# Reading a minibinder's interface with 7,8-dihydroneopterin aldolase

A helical tryptophan is the landmark of this site on 7,8-dihydroneopterin aldolase from Candidatus Abyssubacteria. The site also takes in neighbouring strands and a loop bearing a histidine and several prolines. Facing it is a 63-residue helical minibinder, which makes contact mainly through helices 1 and 3. All structures and binding effects described here are computed, not measured.

Target sequence: MQNNERITLKNMLLAGSIGVADWERKVPTRIEVDLELYADLKEACKSDDLNDTIDYAKAYELVNQVIKARHHNLIESVAEEVASAVLKLCDCQKVVVRVRKPHPPLSGMCDYAEVEIARHRGNRR

Starting binder: GEEEMFMYNLDKQLENYSWAYSELNPEDTDQEVYDYFYSPEGEFYKIIKKDAEKLTKEWLKNQ

Backbone model:
């Protein structure tokens, strides 16, 4: 079944410790996250009942918990842990995670470094 | 130029890190956070300035 229906949390502004340089472990930085939660939303659209959809407040809390739990060397690691937590604890079939490190410490101007990954729940739950 | 690149590296980093610090340390006052990140004596100012200087020198070598 092809499903394009999704809930999006766009540009969650979060604080966490990320980076491979030693000094980056001492100072938390802004981390920006997009989350797309793919699921069949038809029941919730009819029922107007939170129990028939994915609670995006819970999804936000999961992202925040991953980012705050420990220092991450790579934004890829953050993205993978977010995707895993969301698939485990939210009822979605697919998640897309974009993690941005704004103005990364580079020897040049760059608005952000971004990783985007997509992960599917396994074949049959 | 060198000065503009240094100010870019410094200012953007200070904005991102001071915001994040405030989010994780709500008990600190706005003045305390400002002093940590924007006062020349601030511990975090010193750390971020040092990295901004390093990045700017690396940029200069590639010009």
């Amino acid at each position: 079944m092809q499903n394009n229906e999704r809930i999006t949390l766009k540009n969650m502004l979060l604080a966490g410790s990320i980076g491979v340089a030693d000094w980056e472990r001492k100072v938390p930085t802004r981390i920006e996250v997009d989350l797309e939660l793919y699921a069949d939303l038809k029941e919730a659209c009819k029922s107007d009942d939170l129990n028939d959809t994915i609670d995006y407040a819970k999804a936000y809390e999961l992202v925040n918990q991953v980012i705050k739990a420990r220092h991450h060397n790579l934004i890829e690691s953050v993205a993978e842990e977010v995707a895993s937590a969301v698939l485990k604890l939210c009822d979605c079939q697919k998640v897309v995670v974009r993690v941005r490190k704004p103005h990364p410490p580079l020897s040049g101007m760059c608005d952000y470094a971004e990783v985007e990954i997509a992960r599917h729940r396994g074949n049959r739950r | 130029g060198e000065e503009e690149m240094f100010m870019y590296n410094l200012d953007k980093q200070l904005e991102n890190y001071s915001w994040a610090y405030s989010e994780l340390n709500p008990e600190d006052t706005d003045q305390e956070v400002y002093d940590y990140f924007y006062s020349p004596e601030g511990e975090f100012y010193k750390i971020i300035k040092k990295d901004a200087e390093k990045l700017t020198k690396e940029w200069l070598k590639n010009q």

Each design makes one swap in the template, meaning the best design up to that point.

## 1. N9L

With N9L, predicted binding is improved, and this design becomes the template. The binder's Asn9, in helix 1, only grazes target Leu106, while leucine brushes both Leu106 and Gly108. These light contacts explain little, but a nonpolar side chain plausibly suits the neighbourhood of a leucine better than an amide does.

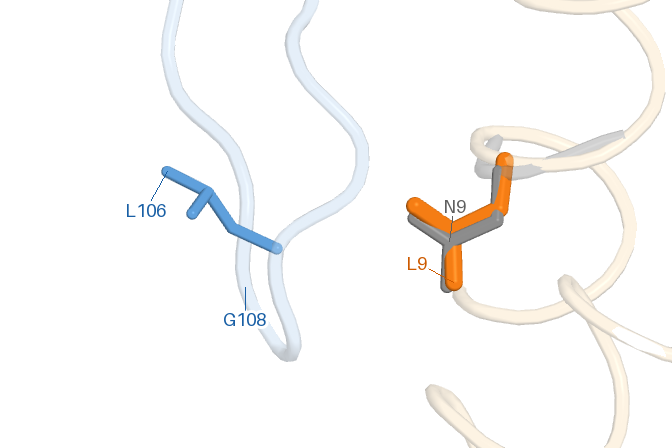
The N9L swap, with the old side chain in gray, the new one in orange, and target Leu106 and Gly108 in blue. Throughout, dashed lines are the polar contacts of just the one model drawn; the text follows the consensus of the predictions, so the two can differ.

## 2. F37L

F37L is predicted to be very damaging and is not kept. Phe37 in binder helix 2 rests against target Val27, whereas leucine finds no stable contact, probably for lack of reach. Elsewhere, binder Tyr8 loses its hydrogen bond to the backbone of target Cys110, so the effect may extend across the interface.

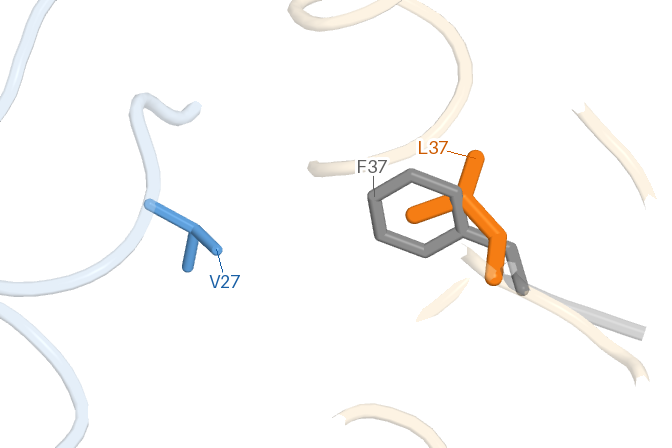
The F37L swap beside target Val27.

## 3. N16W

The N16W design is far less likely to bind, by the model, so Asn16 stays. This helix 1 asparagine lies against target Arg30 and hydrogen bonds to the backbone of Pro102. Tryptophan touches Arg30, Pro102 and His103 but gives up that bond, and binder Ala20 loses contact with target Ala15. Extra surface seems a poor trade for a compact, well-placed polar group.

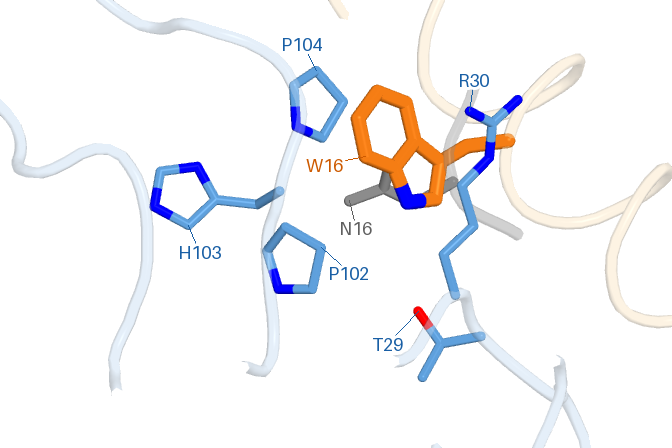
N16W among target Thr29, Arg30, Pro102, His103 and Pro104.

## 4. L55A

L55A underperforms the template in silico and is dropped. From binder helix 3, Leu55 covers Pro105, Leu106 and Ser107 in the target loop. Alanine merely skims the last two, and the bond from binder Tyr8 to the target Cys110 backbone disappears. A methyl group is probably too small to bury this partly nonpolar stretch.

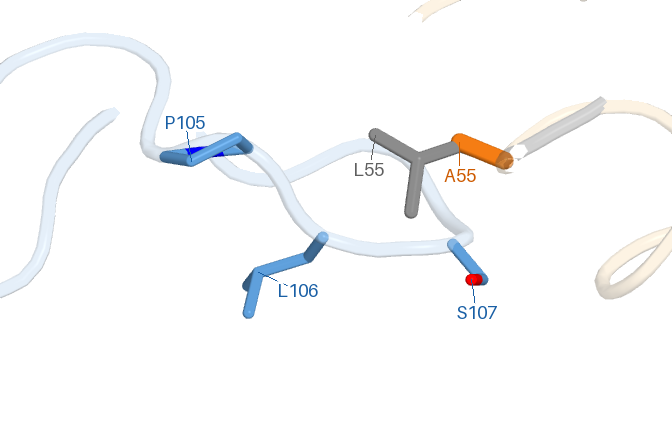
L55A facing target Pro105, Leu106 and Ser107.

## 5. L9Y

Predicted binding is reduced by L9Y, and the template keeps Leu9. Tyrosine exchanges leucine's light touch on target Leu106 and Gly108 for packing against Pro105. Binder Met5 gains contact with target Ser107, while binder Tyr8 moves its hydrogen bond from target His103 to Asp111 and now leans on the histidine. Binder Asn16 loses its bond to the target Pro102 backbone. The larger ring may shift helix 1, which would make a medium-sized nonpolar residue the better fit.

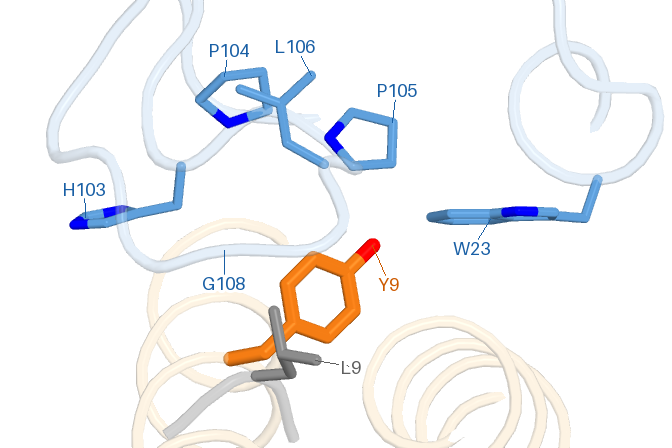
L9Y with target Trp23 and loop residues including His103, Pro105, Leu106 and Gly108.

## 6. F44Y

F44Y is predicted to be tolerated, with no gain to justify a new template. Either ring, projecting from binder helix 3, sits against target Val27, and binder Asn16 picks up packing with target Pro102. The added hydroxyl finds no hydrogen-bond partner on the target, suggesting that the shared ring does the work.

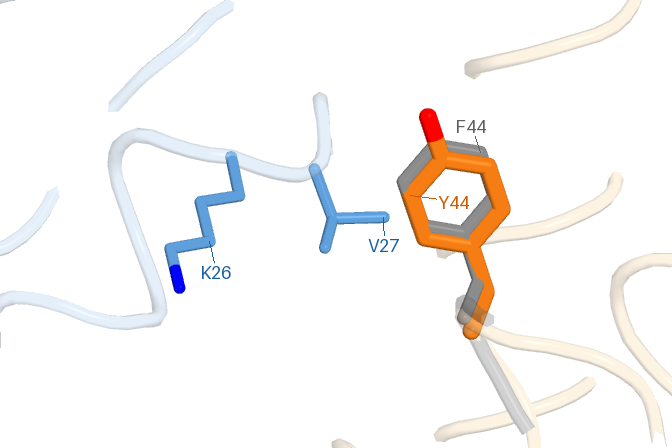
F44Y next to target Lys26 and Val27.

## 7. D51Y

By the model, D51Y makes the design less likely to bind, and it is set aside. Asp51 in binder helix 3 both touches target Trp23 and hydrogen bonds to it. Tyrosine keeps the touch and reaches target Pro105, but the bond is gone. A carboxylate is a good acceptor for the indole NH, and added packing apparently does not replace it.

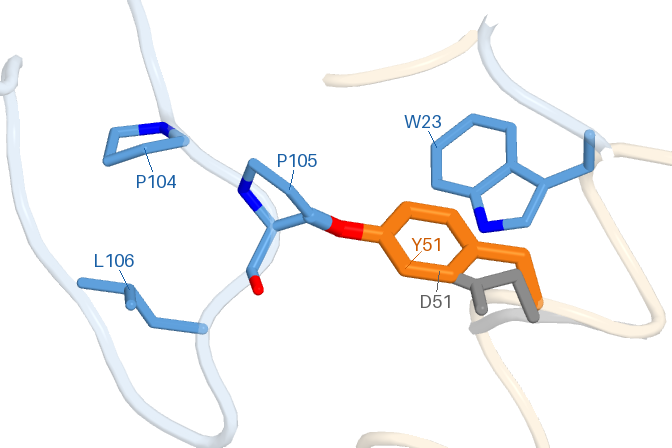
D51Y with target Trp23, Pro104, Pro105 and Leu106.

## 8. Q13V

Q13V sharply reduces predicted binding, leaving the template as it is. Gln13 in binder helix 1 hydrogen bonds to the backbone of target His103, while valine scarcely reaches His103 or Trp23. Binder Tyr8 trades its bond to His103 for packing, and binder Asn16 gains hydrogen bonds to His103 and the target Arg30 backbone. These evidently do not make up for valine, which is short, has no polar tip and is less at home in a helix.

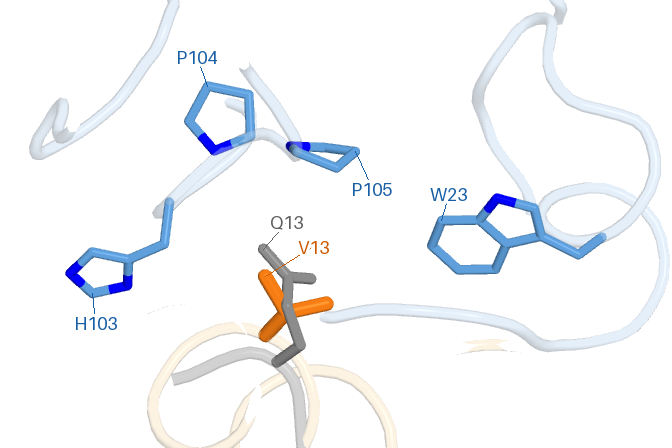
Q13V near target Trp23, His103, Pro104 and Pro105.

## 9. W19F

In silico, W19F underperforms and is not carried forward. Trp19 in binder helix 1 spreads over the target's strand residues Leu13, Leu14, Ala15 and Arg30. Phenylalanine retains only Arg30. This surface appears to call for the breadth of an indole, beyond simple aromatic character.

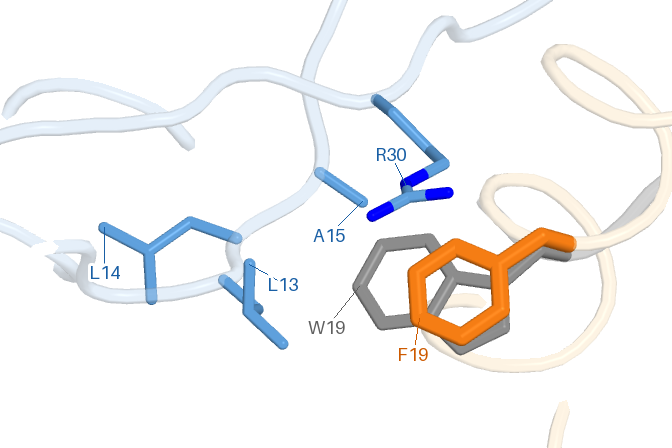
W19F against target Leu13, Leu14, Ala15 and Arg30.

## 10. Y8F

Y8F is predicted to be severely damaging, so the template retains Tyr8. In binder helix 1, this tyrosine lays its ring on target Met109 and hydrogen bonds to His103 and the Cys110 backbone. The phenylalanine design cannot be placed on the target with confidence, so its contacts are unknown. Because only the hydroxyl is removed, its bonds are the likely anchor.

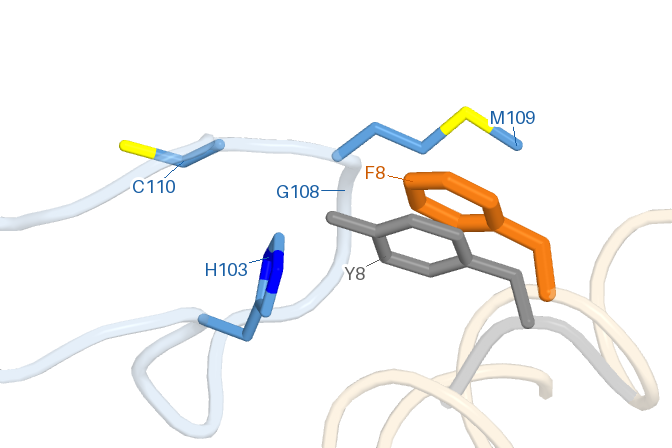
Y8F laid onto the template's pose, with target His103, Gly108, Met109 and Cys110.

## 11. E58D

E58D leaves predicted binding essentially unchanged, and Glu58 remains. Both acids, in binder helix 3, make only glancing contact with target Ser107. The backbone of binder Leu55 gains a hydrogen bond to that serine without evident benefit. Side-chain length seems to matter little at this edge of the interface.

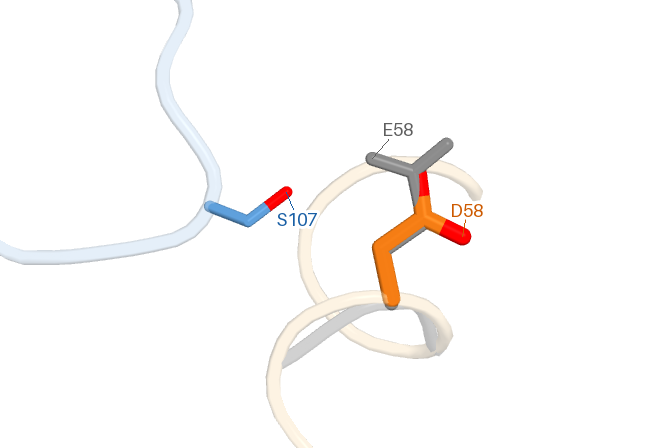
E58D beside target Ser107.

## 12. F44W

The F44W design underperforms badly in silico and is discarded. Like the binder's Phe44, tryptophan meets target Val27, and it also reaches Lys26. The contacts do not explain the drop. Since tyrosine is tolerated here, the wider double ring may be hard to accommodate.

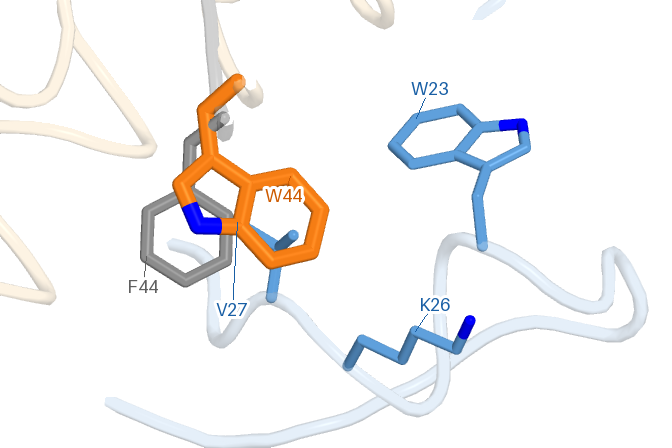
F44W with target Trp23, Lys26 and Val27.

## 13. A20L

With A20L, the design is much less likely to bind, by the model, and alanine stays. Ala20 in binder helix 1 nestles among target Ala15, Pro28 and Thr29. The leucine version yields no reliable bound arrangement. The helix probably approaches so closely here that there is room for little more than a methyl group.

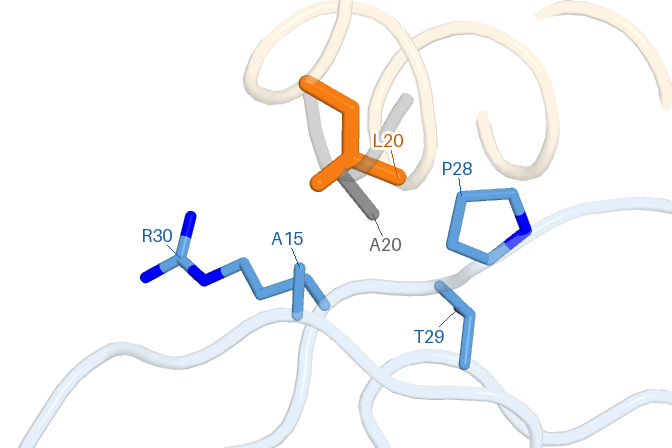
A20L among target Ala15, Pro28, Thr29 and Arg30.

## 14. Y17S

Y17S is predicted to be highly advantageous, and it joins N9L in the new template. Tyr17 in binder helix 1 lies across target Trp23, Val27, Pro28 and Thr29. Serine replaces that packing with a hydrogen bond to the backbone of Pro28.

Its neighbours adjust too. Binder Gln13 gives up its bond to the target His103 backbone, settles against Trp23 and bonds to Thr29. Binder Asn16 gains a backbone-to-backbone hydrogen bond with target Arg30, while binder Leu55 stops packing against target Ser107. One reading is that the bulky tyrosine, despite its contacts, holds the helix away, and that serine lets it settle into better polar pairings.

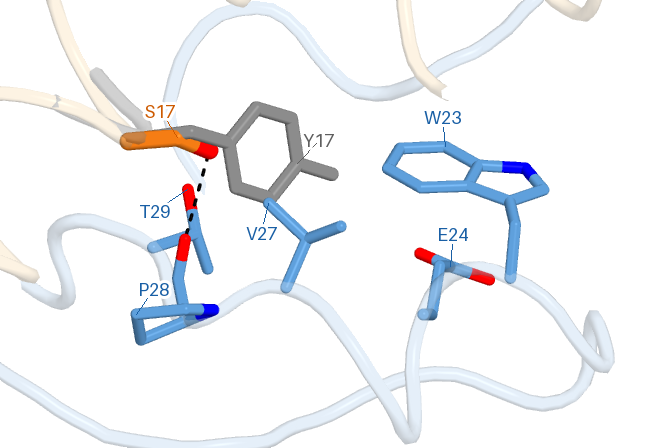
Y17S with target Trp23, Glu24, Val27, Pro28 and Thr29.

## 15. T29S

Predicted binding is about the same with T29S, which is not adopted. This is the binder's own Thr29, in a loop, and neither it nor serine makes lasting contact with the target. The hydrogen bond between the binder's Leu55 backbone and target Ser107 drops out at no apparent cost.

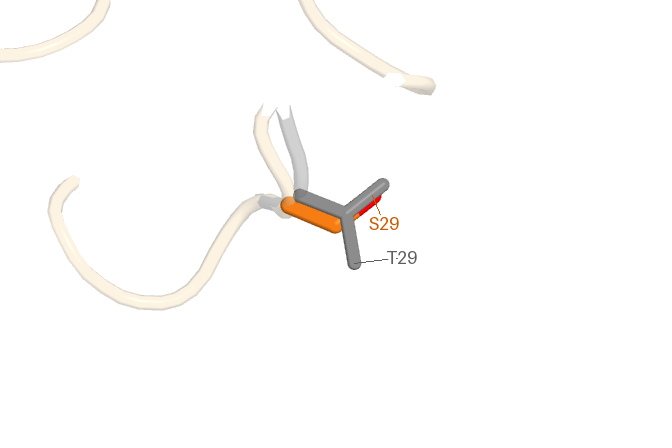
T29S in the binder, with no target residue near enough to be drawn.

## 16. F44Y

F44Y, now made alongside Ser17, performs on a par with the template in silico, so Phe44 stays. Both rings again rest on target Val27. Binder Leu55 loses its backbone bond to target Ser107 here as well, a further sign that this bond contributes little.

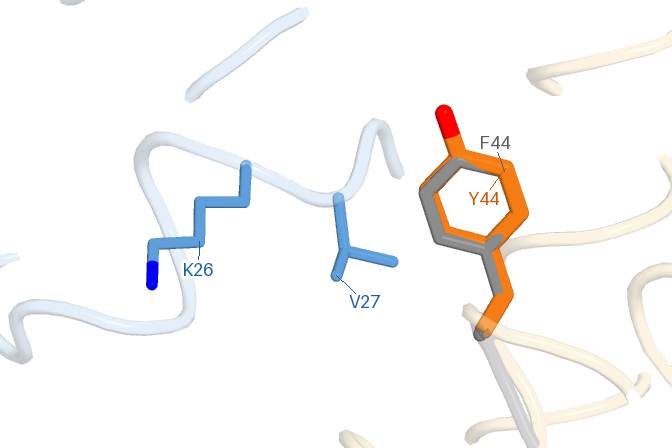
F44Y shown with target Lys26 and Val27.

## 17. I47T

I47T is predicted to be tolerated but does not displace the template. Ile47 in binder helix 3 spans target Trp23, Lys26 and Val27, whereas threonine holds only Trp23. Binder Leu55 regains packing with target Ser107, and binder Asn16 loses its backbone bond to target Arg30. These changes may offset one another, or touching Trp23 may be most of what this position needs to do.

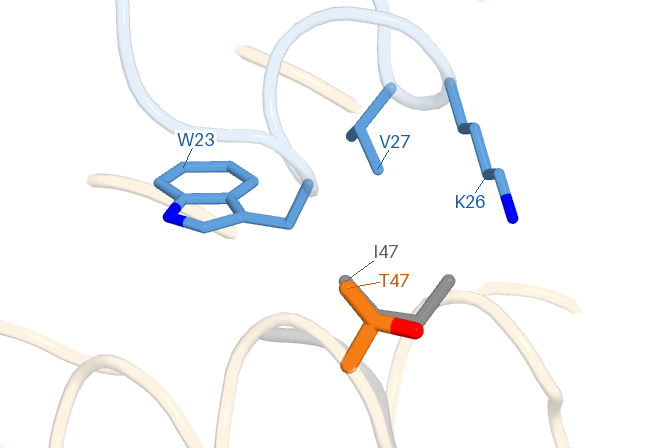
I47T facing target Trp23, Lys26 and Val27.

## 18. Y21N

Predicted binding is greatly reduced by Y21N, and the swap is rejected. Tyr21 in binder helix 1 sits against target Pro28, while the asparagine design has no trustworthy placement on the target. Aromatic rings pair well with proline, and a small amide probably cannot supply that support, though an effect on the binder's own fold is also possible.

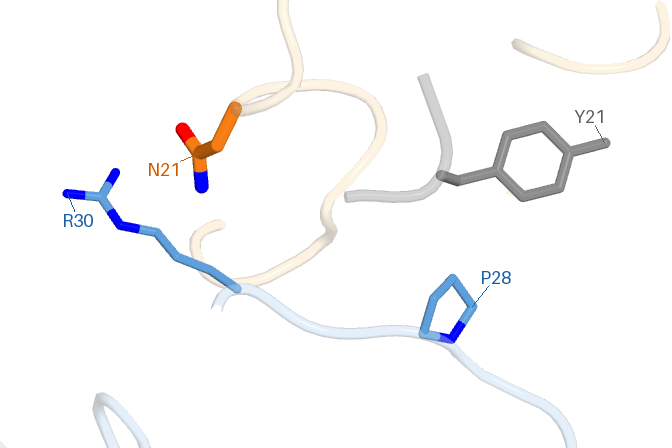
Y21N laid onto the template's pose, with target Pro28 and Arg30.

## The resulting design

The best design overall is design 14, which carries N9L and Y17S. It is far more likely to bind than the starting binder, by the model, and its interface is predicted with confidence.

Final binder: GEEEMFMYLLDKQLENSSWAYSELNPEDTDQEVYDYFYSPEGEFYKIIKKDAEKLTKEWLKNQ

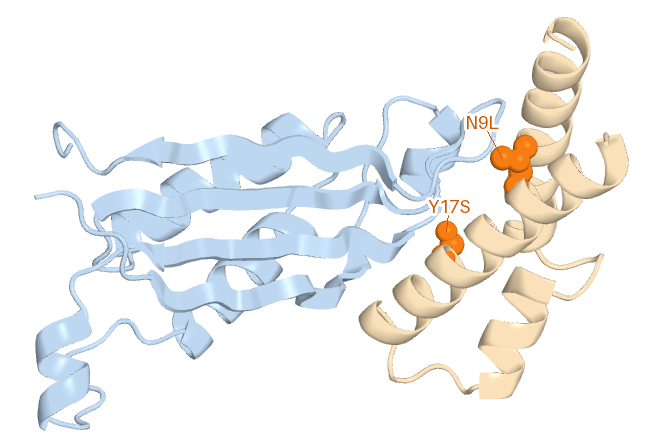
The whole final complex, with the target in pale blue, the binder in pale orange, and side chains that differ from the start as orange spheres.

## What this target wants from a binder

The predictions favor a helix 1 that hydrogen bonds to the target, often to its backbone. In the final design, binder Tyr8 bonds to target Cys110, binder Gln13 to target Thr29, binder Asn16 to target Arg30, Pro102 and His103, and binder Ser17 to target Pro28. Small side chains are favored at binder positions 17 and 20, next to a broad tryptophan at 19 and a tyrosine at 21. Leucine does better than asparagine or tyrosine at 9.

In helix 3, the predictions favor an acceptor such as Asp51 for target Trp23, a substantial nonpolar residue such as Leu55 for target Pro105 and Leu106, and a single aromatic ring at 44 for target Val27. Phe37 in helix 2 is also preferred to leucine, although that comparison precedes Y17S and Phe37 is not among the final contacts. Binder positions 29, 47 and 58 each accept the smaller residue tried.

By the model, the things to avoid are extra bulk at binder positions 16 and 20, tryptophan at 44, removal of the polar groups that bond from 8, 13 and 51, and trimming at 19, 21, 37 or 55. A side chain that touches more of this target is not necessarily predicted to bind better, especially when it costs a well-placed hydrogen bond.